Designing a minibinder against a Saccharothrix anti-sigma factor antagonist

A loop phenylalanine stood out at this site on the Saccharothrix anti-sigma factor antagonist, its ring lying near a pair of serines and a stretch of small and nonpolar helical residues. All structures and binding outcomes described here were computed, and none was measured.

Target sequence: MSEEPTSAPITVRADTIGDVPVLRIAGELDMQTTEVVRGELLVRLDVAGGPLVLDLTEVTFLSSSGLALLVEAAQHAERRGTAFVIAAAHRAVLRPIQATNLDEELPVYPRLDHALAALGGPTGARTSSPGD

Starting binder, 93 residues: PRRFFRNRREFNIHALKAFLGQQRGYLREFGIDFDELAAALDDSLDDGLIDALLGFFDYIFYFNSDDDFDDNVDALFANDDFRRALRRIIRRQ

Modelled complex:
């Protein structure tokens, strides 16, 4: 059998922080690994319709396929009315987003705690003035 | 924000146009007008060539250290295969 521990190019872990589901991704999002993440991500956006954080803080490479997945997930969440945010600070994620002019299209926050706050903070509620 | 892509091909063309639109200086140096290239990308029926261009795009982010990005873009536009692919998109119009 494999003589070295297989180093999976992607790790997908589900977590819950303060009743908010968090999907944590580590590794490289290329054409093949993006499909693994896509299955986990879209199912979670469909189930329950509650909030979801996609934690990309441990992603080391984001291909055009991975970018397409992020956009697909954001569009899917919008259609379903699901609160969806992304945590990412590493240049491996931010540079491809900037290079494709998607930084204002994707709900990206620099840290996990910022992403969590965005789901439950005053800016996330419609109790304040709606006239922005 | 609202950027809706109906399918992967539409996203792929957006990504290429967005990136290349930020590189107009390089395109001009090689005799390529961005608006012409963008129109050709929109009209292209050659998915293989679009995929090849995306492969080059992905490459520049793979070795994405703090100091390397501009050098990677320089190297990309110095690459004969990349420039040839850009010109083929236009010619297949």

The binder approached mainly through its first and third helices. A script chose the mutations, and each candidate was built on and compared with the incumbent, the best design up to that point.

The first candidate was P1L/F11W/F19L/F57G. Binder Pro1 had grazed target Glu105, Phe11 had packed against target Leu67, Ala68 and Leu102, Phe19 had shared a backbone hydrogen bond with target Ala99, and Phe57 had rested on target Ser64 and Thr100. The predicted loss was large, with no reliable pose. Enlarging one interface ring while deleting another may have spoiled the fit.

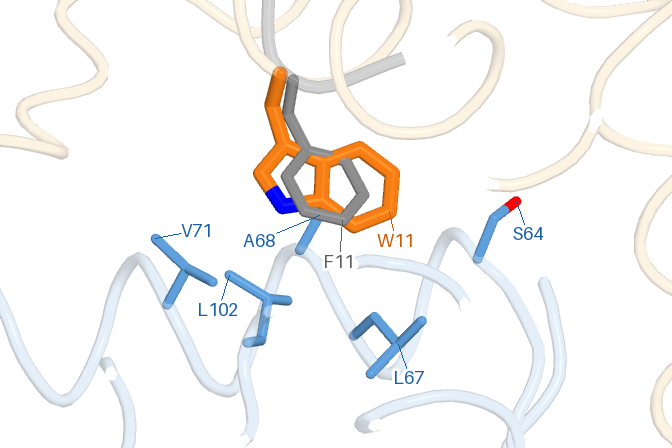
F11W beside target Leu67, Ala68 and Leu102, with the old side chain gray, the new one orange and target residues blue. Each close-up shows one of several predicted models, with close polar atoms joined by dashes; the text counts only contacts that most of the models share.

Y62R/F69Y replaced a tyrosine that hydrogen-bonded to target Glu28 and lay against target Phe61, and a phenylalanine on target Arg95. The modelled interaction got stronger, and this became the incumbent. Binder Arg62 formed a salt bridge with Glu28 while still covering the target's ring, Tyr69 stayed on Arg95, and binder Phe63 gained packing on target Arg91 and Arg95. The charge pair plausibly helped, though neither mutation was tested alone.

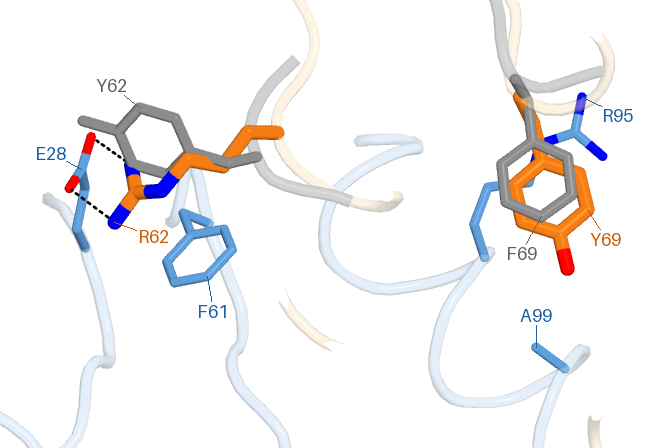
Y62R/F69Y with target Glu28, Phe61 and Arg95.

In A15V/F19R/D58F/Y69D, binder Ala15 had brushed target Thr100, Phe19 had bonded to target Ala99, and Tyr69 had covered target Arg95. Binder Asp58 had packed on target Ser63 and Ser64, hydrogen-bonding to the latter. This was expected to be a much weaker binder and had no dependable pose. Phenylalanine cannot reproduce the aspartate's side-chain hydrogen bonding, one possible cause among several.

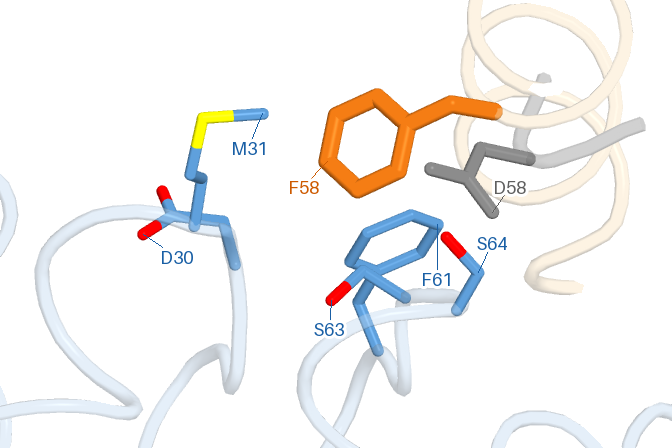
D58F near target Phe61, Ser63 and Ser64.

F11D/F63Y altered the binder rings lying on target Leu67, Ala68 and Leu102 and on target Arg91, Ala92 and Arg95, respectively. Predicted binding fell sharply, leaving no credible pose. Pressing a carboxylate against leucines seemed the likelier problem, since it gives up water without finding a partner.

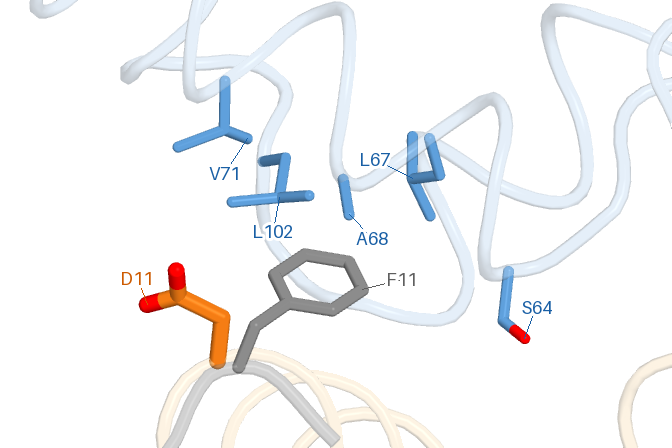
F11D laid onto the incumbent's pose, near target Leu67, Ala68 and Leu102.

Next came A18V/Q22K/F61M/D67N. Binder Ala18 had packed on target Thr100 and Asn101, and Gln22 had hydrogen-bonded to target Asn101 and the backbone of Gln98 and Ala99. The binder's Phe61 had contacted the target's Phe61, Arg95, Pro96 and Ala99, while binder Asp67 skimmed target Arg91. Predicted binding was essentially unchanged, so the incumbent stayed. Val18 kept its neighbors, Lys22 kept the bonds to Gln98 and Asn101, Met61 held Arg95 and Pro96, and Asn67 disengaged. A ring at binder position 61 was apparently dispensable.

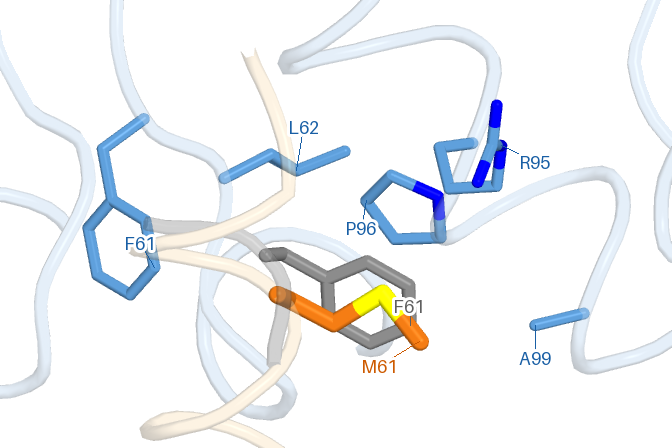
F61M among target Phe61, Arg95, Pro96 and Ala99.

F5R/R8S/F61Q/Y69A changed binder Phe5, on target Val71 and Leu102; Arg8, on target Ala68; Phe61, around target Pro96; and Tyr69, on target Arg95. The modelled interaction got far weaker, and no trustworthy pose emerged. Removing three aromatic side chains together probably cost too much packing, but the blame could not be divided.

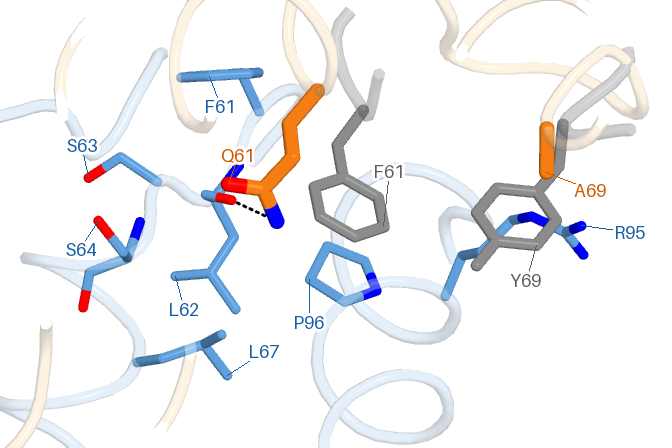
F61Q/Y69A with target Phe61, Arg95 and Pro96.

With R8K/A18S/S65T/Y69I, the old binder contacts were Arg8 on target Ala68, Ala18 on target Thr100 and Asn101, Ser65 lightly on target Arg91, and Tyr69 on target Arg95. The candidate was predicted to bind more weakly. Lys8 added a hydrogen bond to target Ser65 and Ser18 one to the Thr100 backbone, while Thr65 and Ile69 kept their partners. Binder Phe63 lost its packing on both target arginines, which may have outweighed the new bonds.

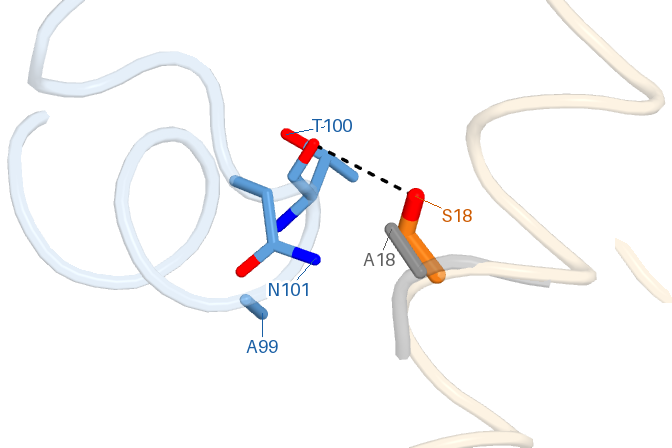
A18S beside target Ala99, Thr100 and Asn101.

F4L/F11H exchanged binder Phe4, only just reaching target Gln75, and Phe11, on target Leu67, Ala68 and Leu102. A predicted loss followed. Leu4 packed on Gln75, but His11 retained only Ala68, suggesting that a smaller, polar ring covered the leucines poorly.

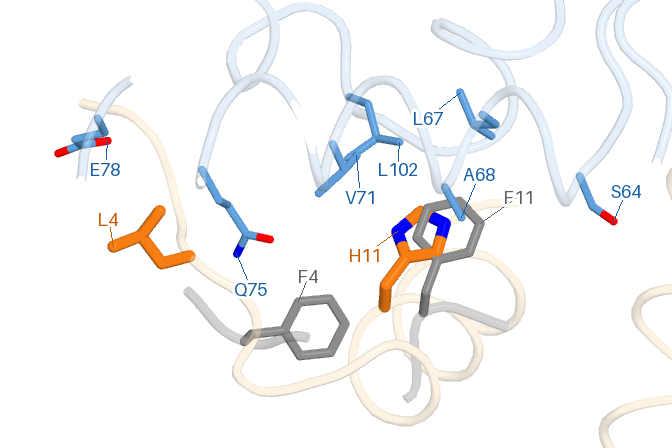
F11H/F4L with target Leu67, Ala68, Gln75 and Leu102.

F11Y/A15L changed that same binder phenylalanine and the alanine grazing target Thr100. The result was expected to be a far weaker binder. Tyr11 held only target Ala68, while Leu15 reached target Ser64, Leu67 and Thr100, and binder His14 and Phe19 lost their hydrogen bonds to the target backbone. The added bulk may have shifted the first helix.

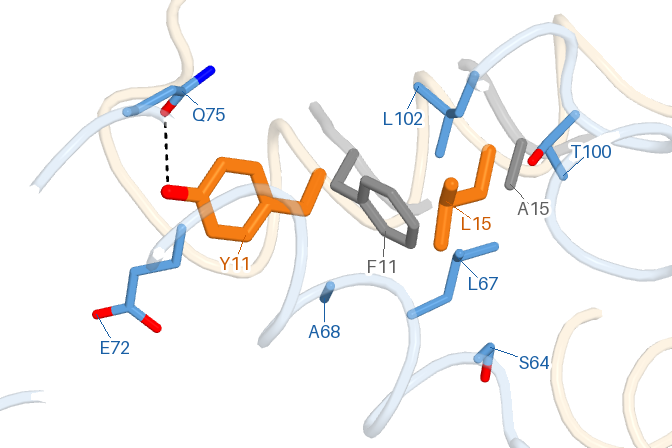
F11Y/A15L with target Ser64, Leu67, Ala68, Thr100 and Leu102.

A18G/Q22N/D58N/N64E involved binder Ala18 and Gln22, along target Gln98 to Asn101; Asp58, on target Ser63 and Ser64; and Asn64, in a backbone hydrogen bond with target Arg91. The modelled interaction got weaker. Gly18 traded packing for a backbone bond to Asn101, the shorter Asn22 missed Gln98, Asn58 kept its hydrogen bonds without the packing, and Glu64 made no lasting contact. A generally looser fit was the likely reason.

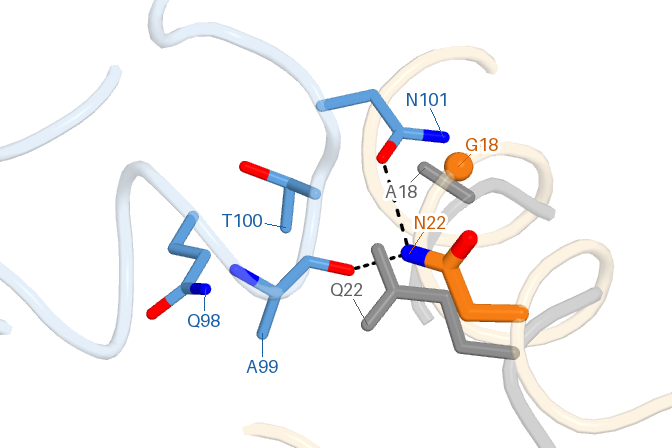
Q22N/A18G along target Gln98, Ala99, Thr100 and Asn101.

Before R3S/L54V/D58L/F63Y, binder Arg3 had formed a salt bridge with target Glu105, Leu54 had brushed target Ser64, Asp58 had hydrogen-bonded to that serine, and Phe63 had lain on target Arg91, Ala92 and Arg95. The predicted loss was severe, and the pose was uncertain. Giving up both the salt bridge and the serine's polar partner could have been responsible.

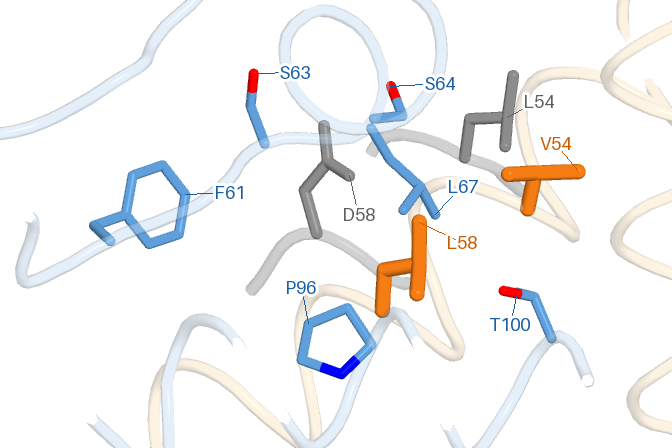
D58L/L54V near target Ser63, Ser64 and Leu67.

In R2H/H14W/F61Q/N64A, binder Arg2 had lacked a stable contact, His14 had bonded to the backbone of target Thr100, Phe61 had packed around target Pro96, and Asn64 had made a backbone bond with target Arg91. This candidate was predicted to bind more tightly and became the incumbent. His2 hydrogen-bonded to target Glu78, and Trp14 spread over target Thr100, Asn101 and Leu102. Gln61 retained target Phe61 and Pro96, while Ala64 settled against target Ala92, Arg95 and Pro96. Broader packing probably contributed, although no mutation was isolated. Evidently F61Q, present in an earlier loss, could be accommodated.

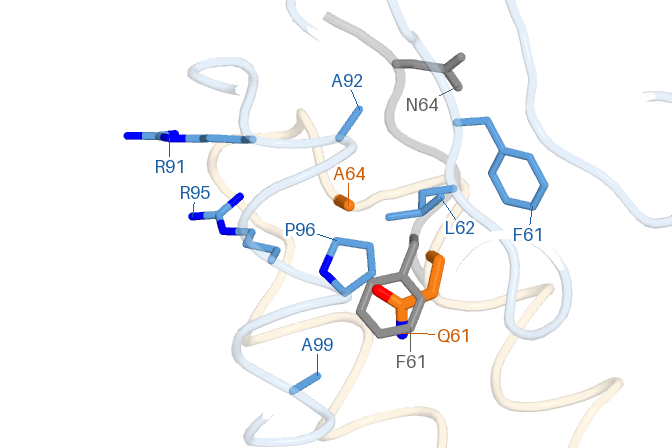
F61Q/N64A with target Phe61, Ala92, Arg95 and Pro96.

A18T/R62K modified the binder alanine on target Thr100 and Asn101 and the arginine paired with target Glu28. It was expected to be a weaker binder. Both replacements kept their contacts, but binder Trp14 lost Asn101, Ala15 lost Thr100, and Gln22 lost target Gln98. Threonine may have nudged the helix, although valine had been tolerated there in another background.

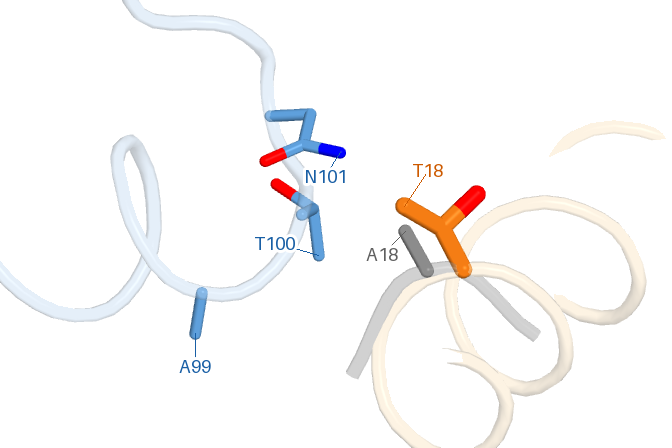
A18T beside target Ala99, Thr100 and Asn101.

F4N/R8Y/L54D/D66Y replaced binder Phe4, now packed on target Gln75; Arg8, on target Ala68; Leu54, at the edge of target Ser64; and Asp66, backbone-bonded to target Arg95. The modelled interaction weakened greatly. Tyr8 added target Ser65 and Tyr66 kept the backbone bond, but Asn4 scarcely reached Gln75 and Asp54 made no stable contact. Binder Arg3 and Phe5 lost their original backbone bonds, so the N-terminal loop had probably slipped.

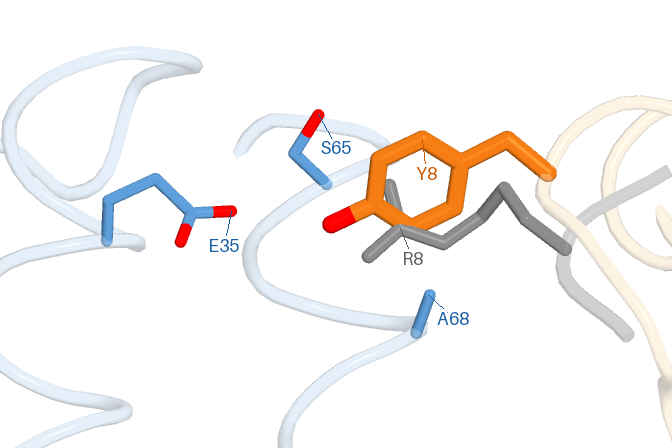
R8Y with target Glu35, Ser65 and Ala68.

For P1L/Q22K/E36R/D66K, binder Pro1 had grazed target Glu105, Gln22 had bonded to target Gln98, Ala99 and Asn101, Glu36 had made no steady contact, and Asp66 had bonded to target Arg95. There was no appreciable predicted gain or loss, and the incumbent remained. Leu1 packed on Glu105, Lys22 still reached Ala99 and Asn101, and Arg36 stayed clear. Lys66 kept the Arg95 bond despite the charge reversal, presumably because it used the backbone.

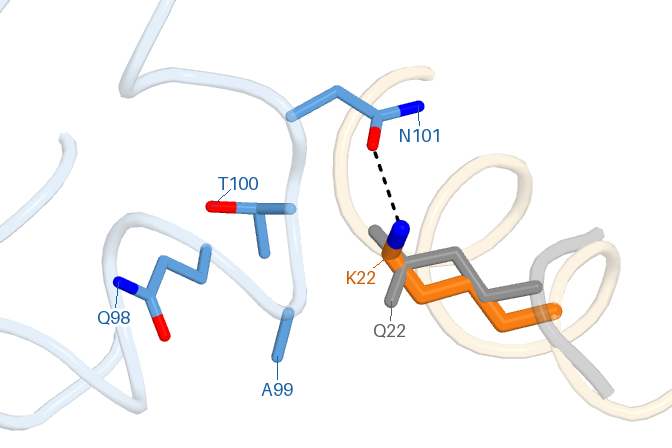
Q22K along target Gln98, Ala99, Thr100 and Asn101.

P1S/Q22T/R62S/Y69K changed binder Pro1 and Gln22 again, along with Arg62, paired with target Glu28, and Tyr69, on target Arg95. It was predicted to bind much more weakly. Ser1 remained marginal, Thr22 hardly reached target Ala99 and Asn101, Ser62 lost the salt bridge, and Lys69 left Arg95, perhaps through repulsion. Several supports had gone at once.

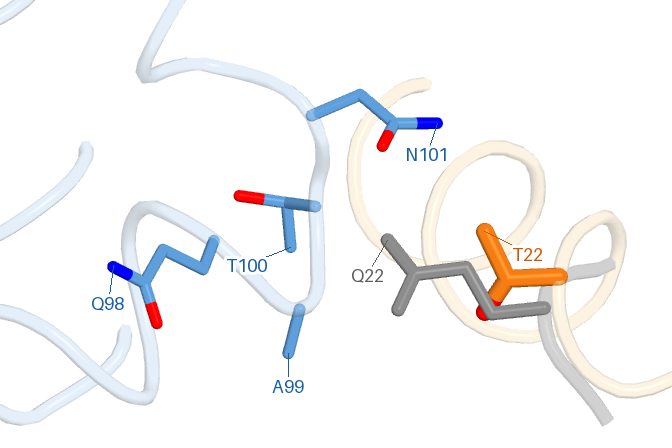
Q22T along target Gln98, Ala99, Thr100 and Asn101.

A18Q/Y69M substituted the binder alanine on target Thr100 and Asn101 and the tyrosine on target Arg95. The outcome was a predicted loss. Gln18 hydrogen-bonded to Asn101, but binder Trp14 lost both Thr100 and Asn101, and Met69 only skimmed Arg95. The new bond apparently did not repay the lost packing.

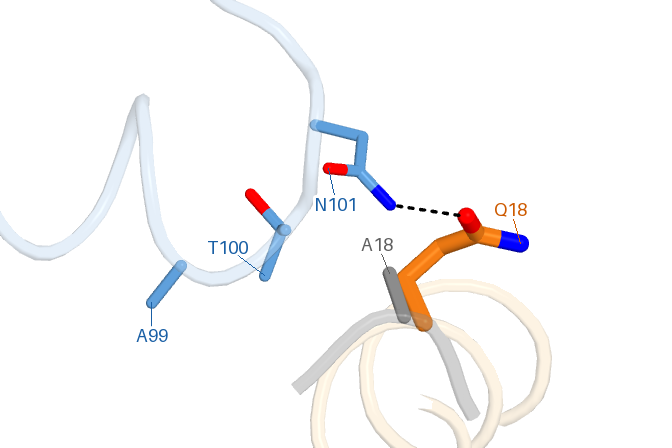
A18Q beside target Ala99, Thr100 and Asn101.

R3Y/R8W/A18L/A64D altered binder Arg3, on target Glu105; Arg8, on target Ala68; Ala18, on target Thr100 and Asn101; and Ala64, against target Ala92, Arg95 and Pro96. The modelled interaction got much weaker, with no convincing pose. Putting bulk and charge where two alanines had fitted closely was a plausible cause.

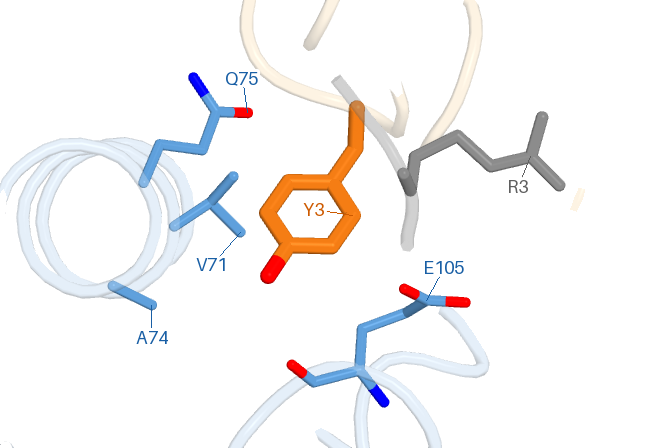
R3Y laid onto the incumbent's pose, near target Val71, Gln75 and Glu105.

The best design overall carried R2H/H14W/F61Q/Y62R/N64A/F69Y. It was predicted to bind far more tightly than the start, with a confidently modelled interface.

Final sequence: PHRFFRNRREFNIWALKAFLGQQRGYLREFGIDFDELAAALDDSLDDGLIDALLGFFDYIQRFASDDDYDDNVDALFANDDFRRALRRIIRRQ

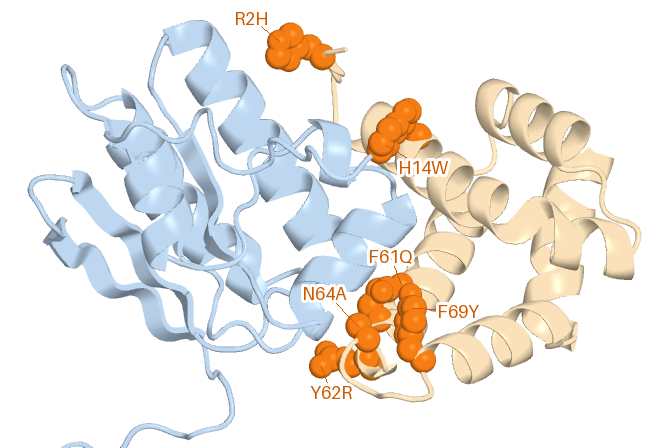
The final complex, with the target pale blue, the binder pale orange and side chains that differ from the start as orange spheres.

Since mutations always came in groups, the preferences at single positions remained inferences. The predictions favored aromatic cover for the target's nonpolar patch: binder Phe11 on Leu67, Ala68, Val71 and Leu102, flanked by binder Phe5, Trp14 and Phe57. They favored small binder residues at 15 and 18, against target Thr100, and at 64, against target Pro96. Around these, they favored a long hydrogen-bond donor at binder position 22 for target Asn101, Asp58 for target Ser64, Arg62 for target Glu28, and a ring at 69 for target Arg95, with the binder's N-terminal loop lying along target Gln75, Glu78 and Glu105. The changes to avoid, by these predictions, were replacing binder Phe11, putting hydrophobic residues at 58, shortening 22, crowding the small positions, and trading established packing for an extra hydrogen bond.